# Side-chain swaps in a minibinder against an Andrewesvirinae phage protein

The site on this phage protein from Andrewesvirinae poses a mixed chemical problem. Its helices display aliphatic and aromatic side chains among glutamates and glutamines, so a binder has to cover nonpolar surface without leaving polar groups buried and unpaired. Every structure and binding outcome here comes from prediction, not measurement.

Target sequence: MVKTTNKQFMENLETSVAEGNNVKVHYENKYKNAVMIINGEVKEVTDNIELGQIRQFEQVIELVIAY

Starting binder, 85 residues: SHVLSSAEMATLMLKMAKNGASLKDIALVLLSNMRKGLEAIPAADEDEDVSKKEKERIRKRVYSEVDESIRSFKEVKKLIKALNQ

Structure prediction before any mutation:
Amino acid sequence: MVKTTNKQFMENLETSVAEGNNVKVHYENKYKNAVMIINGEVKEVTDNIELGQIRQFEQVIELVIAY
Amino acid sequence: SHVLSSAEMATLMLKMAKNGASLKDIALVLLSNMRKGLEAIPAADEDEDVSKKEKERIRKRVYSEVDESIRSFKEVKKLIKALNQ
Repeated sequence: MVKTTNKQFMENLETSVAEGNNVKVHYENKYKNAVMIINGEVKEVTDNIELGQIRQFEQVIELVIAY
Repeated sequence: SHVLSSAEMATLMLKMAKNGASLKDIALVLLSNMRKGLEAIPAADEDEDVSKKEKERIRKRVYSEVDESIRSFKEVKKLIKALNQ
């Protein structure tokens, strides 16, 4: 598990989707952090990210996975 | 640094779908535009001349544009499903 900046986290999220991985993101309101899960393993965490931003990305990713 | 409006994004995604692009490729274009739009929202501590209310107004506008783009993506997904039956 690697802690990254918000910018790097979002860029890595896009890259992981492009690579064909099974990607999920979760927001933990208690700690105001987001975690990226790739193929069932927590790979990245970032702090101080906006909930709304993460939920919008999660929504698109779920639509692709459900296809 | 080129951020498309929700209407421009909808047009692009539809064109991509009609030209045979995969759902994943369309999603990646959408995700990139969403990130760039959200990155353009003024940071709270970097622009002292912009009021708290104005920053919130800009944030709501950007989030609304992103939501509209996502709704368009859902319609494009339905189109791709229909085309691939």

The binder meets the target with its second and third helices. Each trial modifies the reference, meaning the best design so far, and its swaps carry forward only if the variant ranks higher. Residues belong to the binder unless identified as the target's.

## Trial 1: K24E + K74R

K24E + K74R ranks far lower than the starting design. Originally, K24 in helix 2 hydrogen-bonds to the backbone of target A18, and K74 in helix 3 rests against target L63. The variant has no reliable modelled placement. Glutamate cannot donate a hydrogen bond to a backbone carbonyl, a plausible cause, although K74R may contribute.

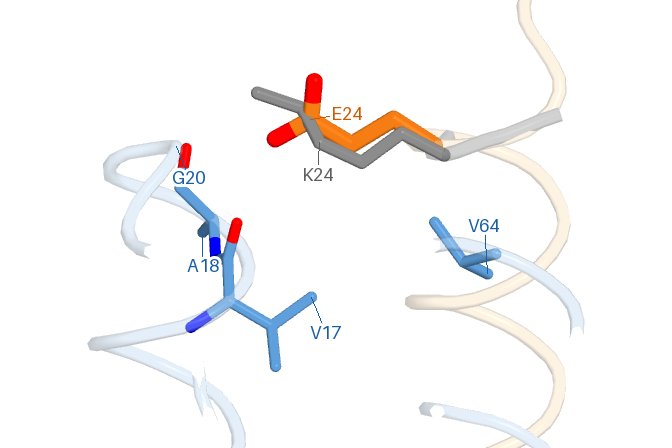
K24E overlaid on the earlier pose near target V17, A18, G20 and V64, with the old side chain gray, the new one orange and target residues blue. Each close-up shows one of several predicted models, with close polar atoms joined by dashes; the text goes by what most predictions agree on, which may be fewer bonds.

## Trial 2: L23F + L38Y

L23F + L38Y is predicted to be very helpful and becomes the reference. In helix 2, L23 touches only target Y67, whereas F23 also reaches target L63 and V64. Y38 keeps leucine's contacts with target Q53 and F57, adds target M10 and hydrogen-bonds to target Q56. Some helix 3 contacts disappear, but the broader coverage of the rings appears to outweigh this. Neither swap can be credited alone.

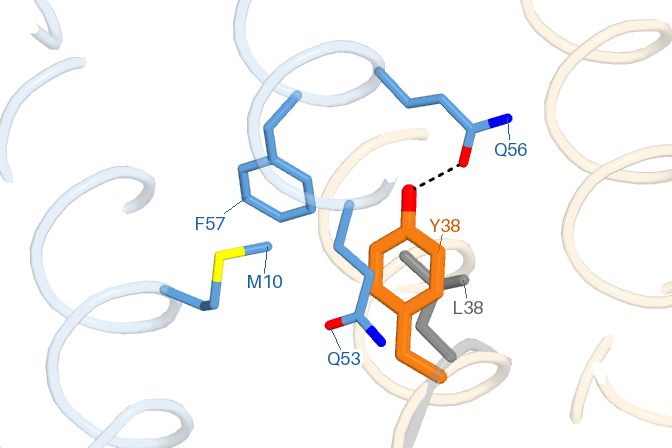
L38Y beside target M10, Q53, Q56 and F57.

## Trial 3: Y63L + N84Y

Y63L + N84Y ranks about level with the reference and is not retained. In helix 3, L63 gives up tyrosine's packing against target G52 and Q53 but keeps the backbone hydrogen bond to target Q56, which needs no particular side chain. N84 only grazes target Y67, and Y84 finds no lasting partner. The ring at position 63 seems dispensable.

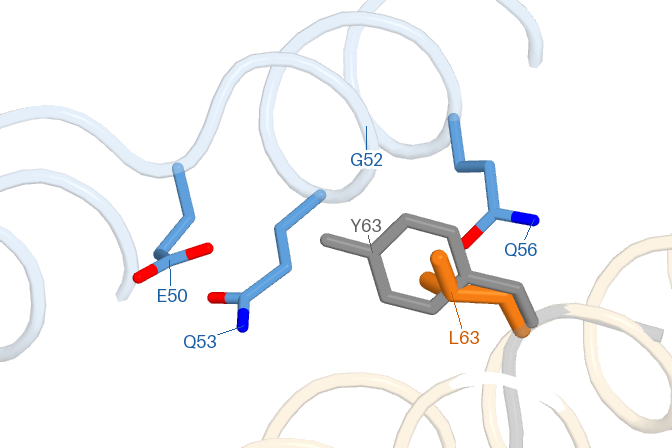
Y63L with target E50, G52, Q53 and Q56.

## Trial 4: L31F + F73Y

With L31F + F73Y, the design is much less likely to bind, by the model. In the reference, L31 in helix 2 lies against target E14, F57 and V60, and F73 in helix 3 covers target V60 and L63. The variant's position is uncertain. A ring at 31 may crowd the interface, and a hydroxyl at 73 may be buried without a partner.

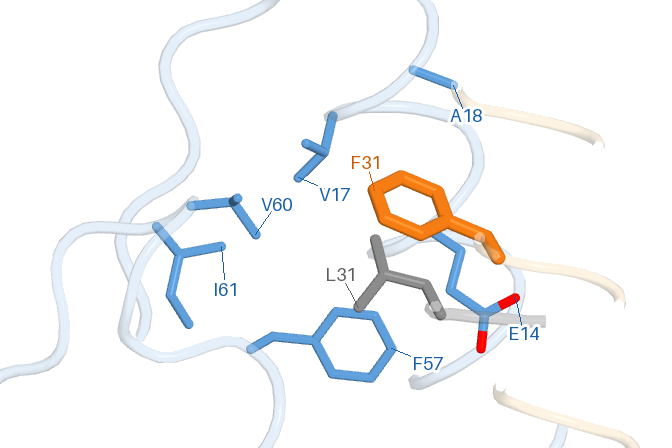
L31F among target E14, V17, A18, F57, V60 and I61.

## Trial 5: Y38F + E68K

Y38F + E68K is predicted to be harmless but brings no gain, so the reference stands. F38 still meets target Q53 and F57, while losing target M10 and the hydrogen bond to target Q56. Position 68 has no persistent target contact with either charge. The tyrosine hydroxyl therefore looks optional.

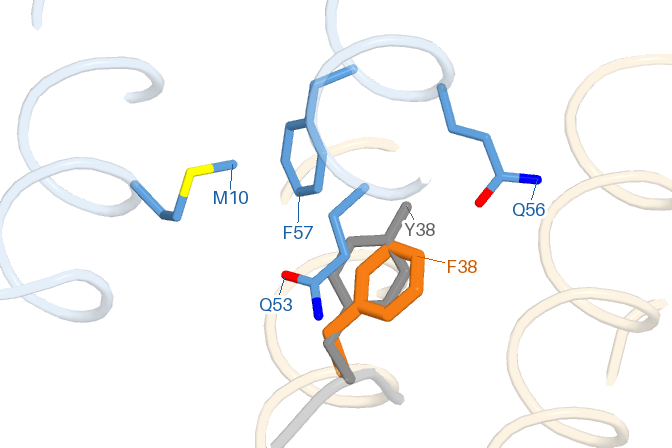
Y38F next to target M10, Q53, Q56 and F57.

## Trial 6: F23Y + F73H

F23Y + F73H ranks much lower. Between them, the phenylalanines cover target V60, L63, V64 and Y67, but neither replacement holds a stable contact. Both swaps bring polar atoms to a largely nonpolar patch, where shedding water probably costs more than it returns.

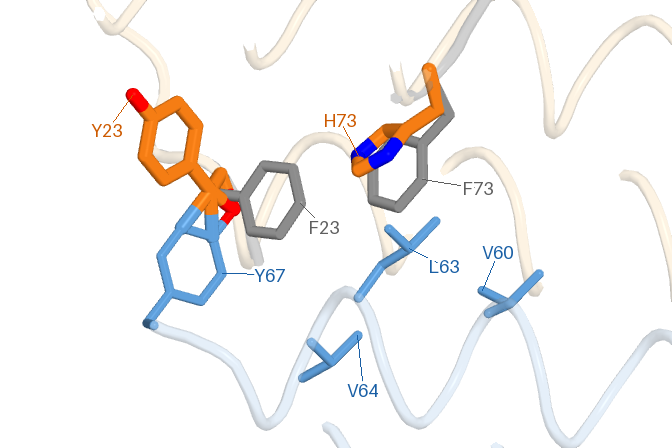
F23Y + F73H with target V60, L63, V64 and Y67.

## Trial 7: F73R + I80S

The pair F73R + I80S is predicted to be very harmful. Beforehand, F73 sits against target V60 and L63, while I80 only brushes target Y67. No dependable complex emerges for the variant. Placing a charge against aliphatic side chains is the likelier problem, though serine could also weaken helix 3.

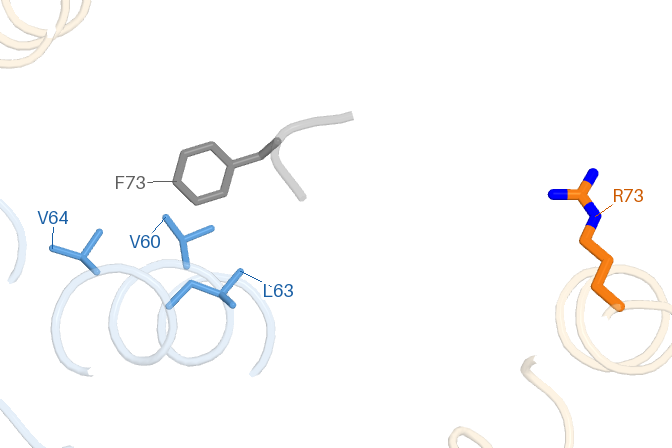
F73R superimposed on the earlier pose, with target V60, L63 and V64.

## Trial 8: S5N + S32R

S5N + S32R ranks far higher, and both swaps pass into the new reference. The contacts do not explain the gain. Loop position 5 has no steady partner, position 32 in helix 2 only skims target E14 before and after, and L31 loses its contact with that glutamate. Longer-range attraction between arginine and the acidic target surface is possible, but no salt bridge from R32 is modelled.

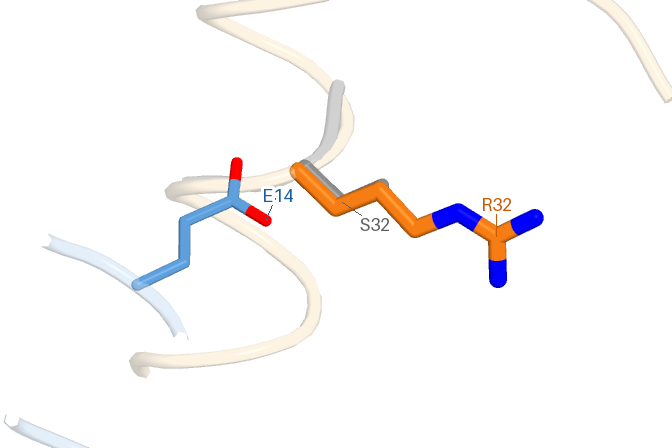
S32R near target E14.

## Trial 9: D67V + I70F

D67V + I70F makes binding much less likely, by the model. In helix 3, valine cannot reproduce the hydrogen bond from D67 to target Q56. I70 contacts target Q56, Q59 and V60, whereas F70 leaves target Q56 for target L63, which K74 no longer touches. Poorer engagement of that glutamine and crowding by the ring are both possible causes.

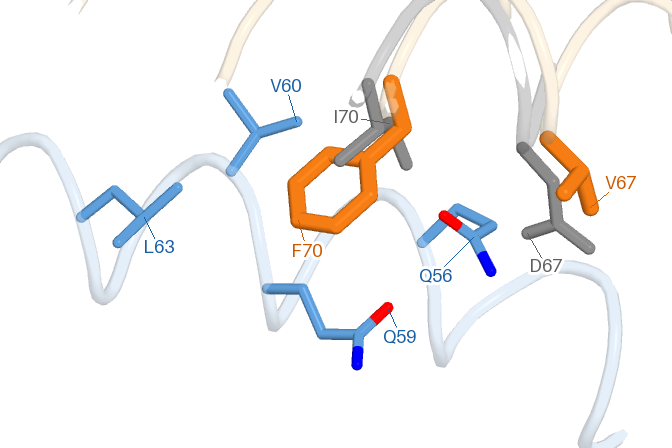
D67V + I70F beside target Q56, Q59, V60 and L63.

## Trial 10: L31V + K81L

L31V + K81L ranks far below the reference. V31 still touches target F57 and V60 and adds target E14, while position 81 in helix 3 stays on target Y67. The losses lie elsewhere: F23 leaves target L63, L28 leaves target V17, and K24 loses its hydrogen bond. The shorter, β-branched valine may change how helix 2 sits, a cost that new contacts from K77 and I80 apparently do not offset.

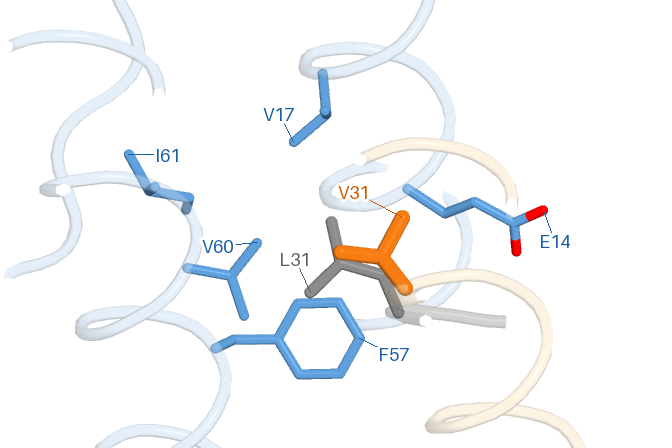
L31V among target E14, V17, F57, V60 and I61.

## Trial 11: F23N + K77R

F23N + K77R is predicted to do substantial harm. N23 keeps target Y67 but loses target L63 and V64. In helix 3, position 77 moves from target Y67 to target L63, where arginine both packs and hydrogen-bonds to the backbone. That bond seems a poor substitute for the nonpolar surface covered by F23.

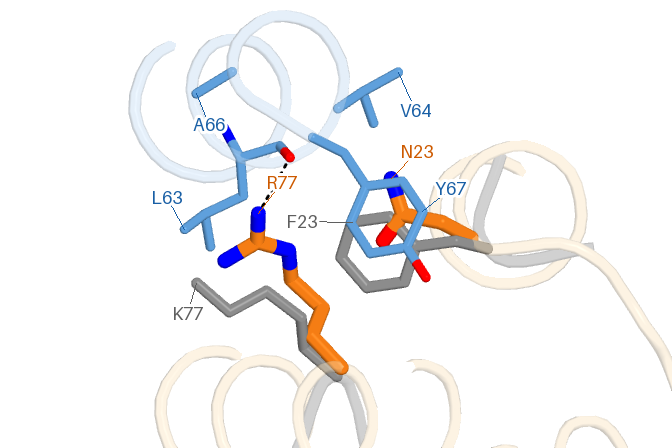
F23N + K77R with target L63, V64, A66 and Y67.

## Trial 12: M34W + K81V

The variant carrying M34W + K81V ranks much lower. W34 in helix 2 contacts target Q56, F57 and V60 just as methionine does, but R35 loses target F57, Y63 loses target Q53, and the K24 hydrogen bond breaks. The rigid indole may wedge the surfaces apart. V81 also retains little of lysine's contact with target Y67, so the cause may be shared.

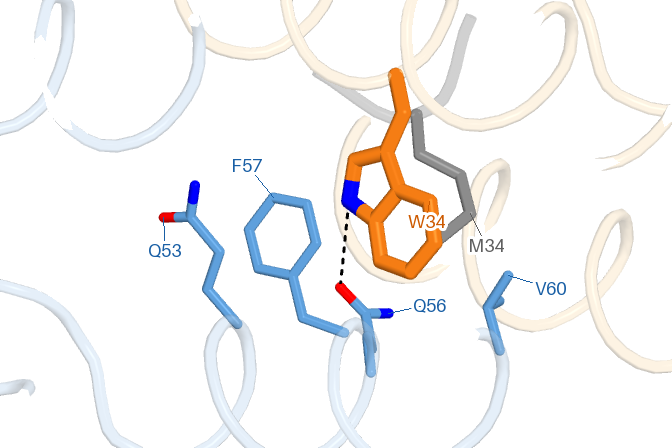
M34W against target Q53, Q56, F57 and V60.

## Trial 13: K24F + M34D

K24F + M34D leaves the design far less likely to bind, by the model. In the reference, K24 bonds to the backbone of target A18, and M34 covers target Q56, F57 and V60. The variant cannot be placed with confidence. Either change could be responsible: phenylalanine removes a hydrogen-bond donor, and aspartate brings a charge to the nonpolar centre.

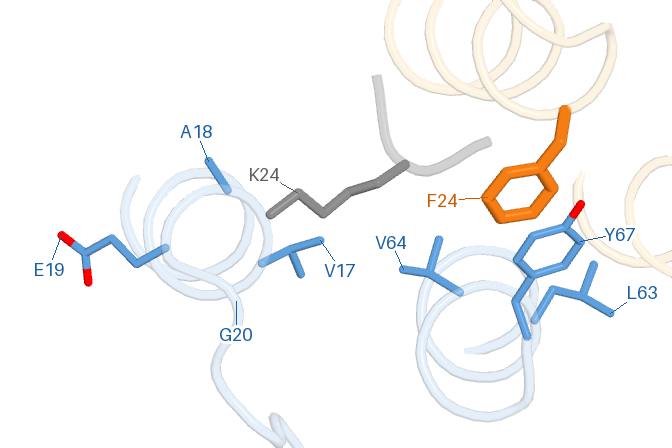
K24F overlaid on the earlier pose, near target V17, A18, E19, G20 and V64.

## Trial 14: L28D + E39L

L28D + E39L is predicted to be strongly harmful. In helix 2 of the reference, L28 covers target V17 and A18, while E39 touches target K7 and lies near the like charge of target E11. The variant's contacts are uncertain. Any relief of that repulsion is perhaps overwhelmed by setting a carboxylate against nonpolar side chains.

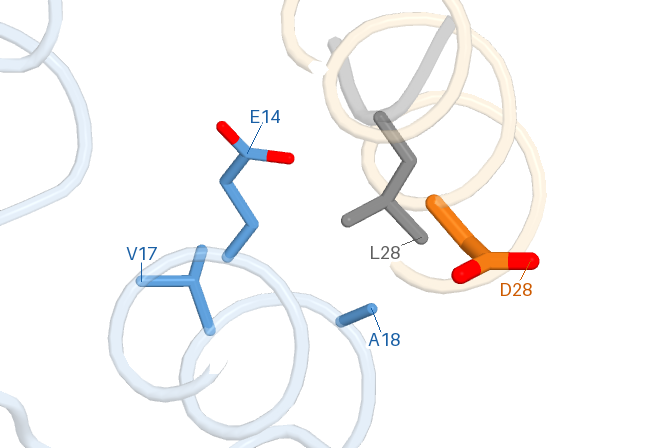
L28D beside target E14, V17 and A18.

## Trial 15: K24M + R32K

K24M + R32K ranks far lower. No trustworthy binding geometry is obtained. Methionine approximates lysine's shape but cannot replace its hydrogen bond to the backbone of target A18, while K32 preserves the positive charge near target E14. This points toward position 24, although the unexplained gain in trial 8 leaves room for a role specific to R32.

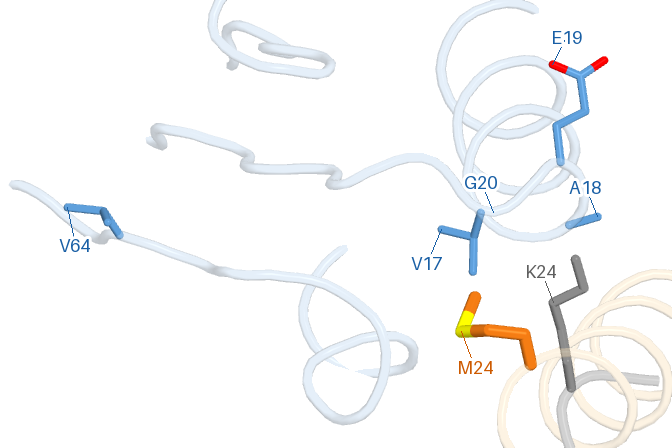
K24M with target V17, A18, E19, G20 and V64.

## Trial 16: L31M + E39M

With L31M + E39M, binding is much less likely, by the model. The reference sets L31 against target F57 and V60, and E39 against target K7; the variant has no well-defined placement. Every replacement of L31 so far accompanies a large drop, suggesting a need for leucine's shape. However, the same holds for E39, which may matter despite its proximity to target E11.

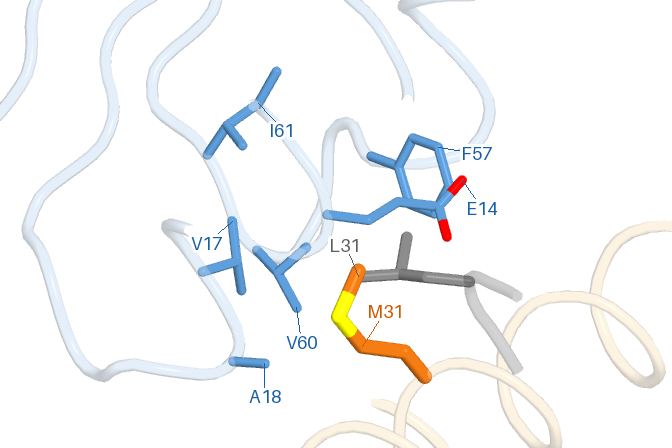
L31M among target E14, V17, A18, F57, V60 and I61.

## Trial 17: F23L + F73L

F23L + F73L is predicted to be very harmful. L23 loses target Y67 and scarcely reaches target L63 and V64, while L73 keeps target L63 but loses target V60. K77 regains a hydrogen bond to the target backbone. Since leucine is also nonpolar, the drop suggests that this patch needs the size or flat shape of at least one ring.

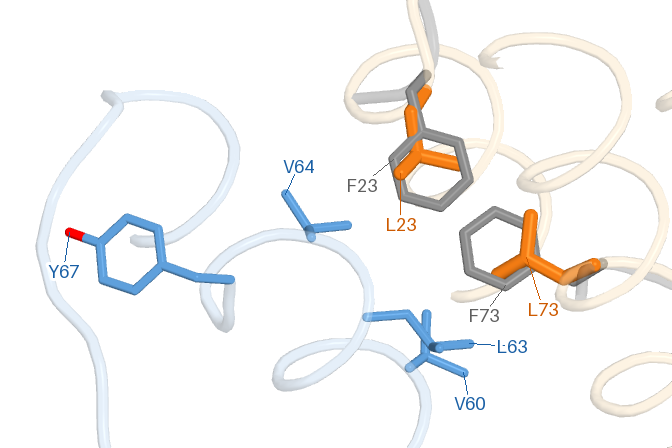
F23L + F73L beside target V60, L63, V64 and Y67.

## Trial 18: F23L + R32S

F23L + R32S, a return to the starting residues at both positions, ranks much lower. L23 holds target Y67 but loses target L63 and V64, and K77 again bonds to the target backbone. Position 32 remains at the fringe of target E14. Because N5 and Y38 are still present, F23, R32 or both appear to contribute substantially.

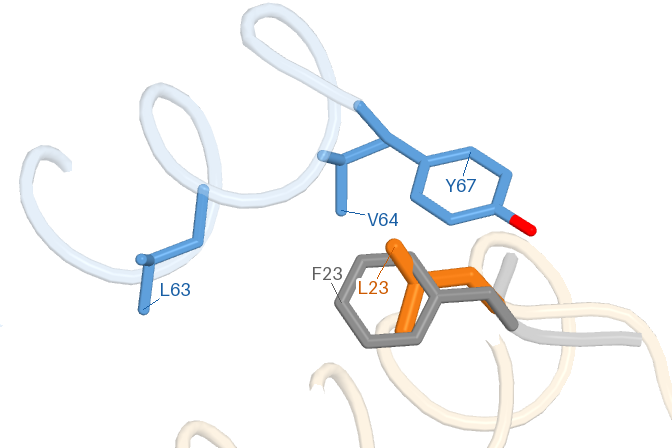
F23L with target L63, V64 and Y67.

## Trial 19: R35Y + K74N

R35Y + K74N ranks far below the reference. R35 in helix 2 forms salt bridges with target E11 and E14 and lies along target M10 and F57. Y35 instead contacts target N6 and M10 and hydrogen-bonds to the backbone of target K7, which E39 no longer touches. N74 preserves the contact with target L63, so lost charge pairing is the more plausible cause.

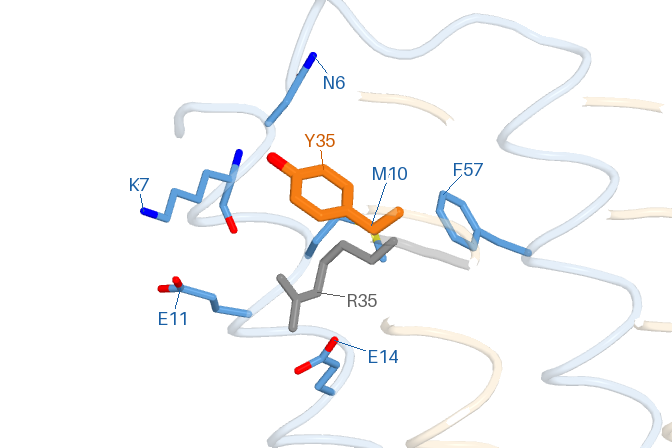
R35Y among target N6, K7, M10, E11, E14 and F57.

## Final design: S5N + L23F + S32R + L38Y

The best design is the reference established in trial 8. It ranks far higher than the start and has a confidently predicted interface.

Final sequence: SHVLNSAEMATLMLKMAKNGASFKDIALVLLRNMRKGYEAIPAADEDEDVSKKEKERIRKRVYSEVDESIRSFKEVKKLIKALNQ

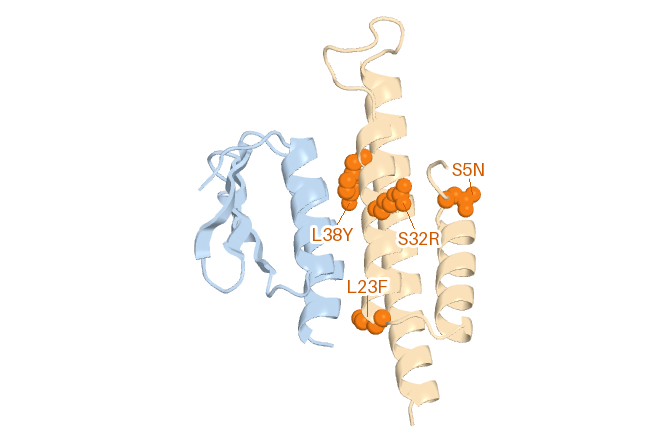
The whole final complex, with the target pale blue, the binder pale orange and the side chains changed by S5N + L23F + S32R + L38Y as orange spheres.

## What the target asks of a binder

The predictions favor a closely fitted nonpolar core, although paired swaps make each position's role an inference. Binder L31 and M34 suit target F57 and V60, L28 suits target V17 and A18, and phenylalanines at 23 and 73 cover the patch from target V60 to Y67. Position 38 accepts either tyrosine or phenylalanine.

Around this core, the predictions favor matched polar partners: K24 donating to the backbone of target A18, R35 pairing with target E11 and E14, and D67 bonding to target Q56 with I70 packed alongside. R32 and N5 are favored as a pair, for unclear reasons. Binder positions 63, 68 and 84 tolerate the swaps tried.

The predictions disfavor charged or polar groups on the nonpolar patches, extra bulk at 34 or 70, any tested departure from leucine at 31, and shrinking the rings at 23 and 73. They also argue against giving up the K24 hydrogen bond or the R35 salt bridges, even when new contacts appear elsewhere.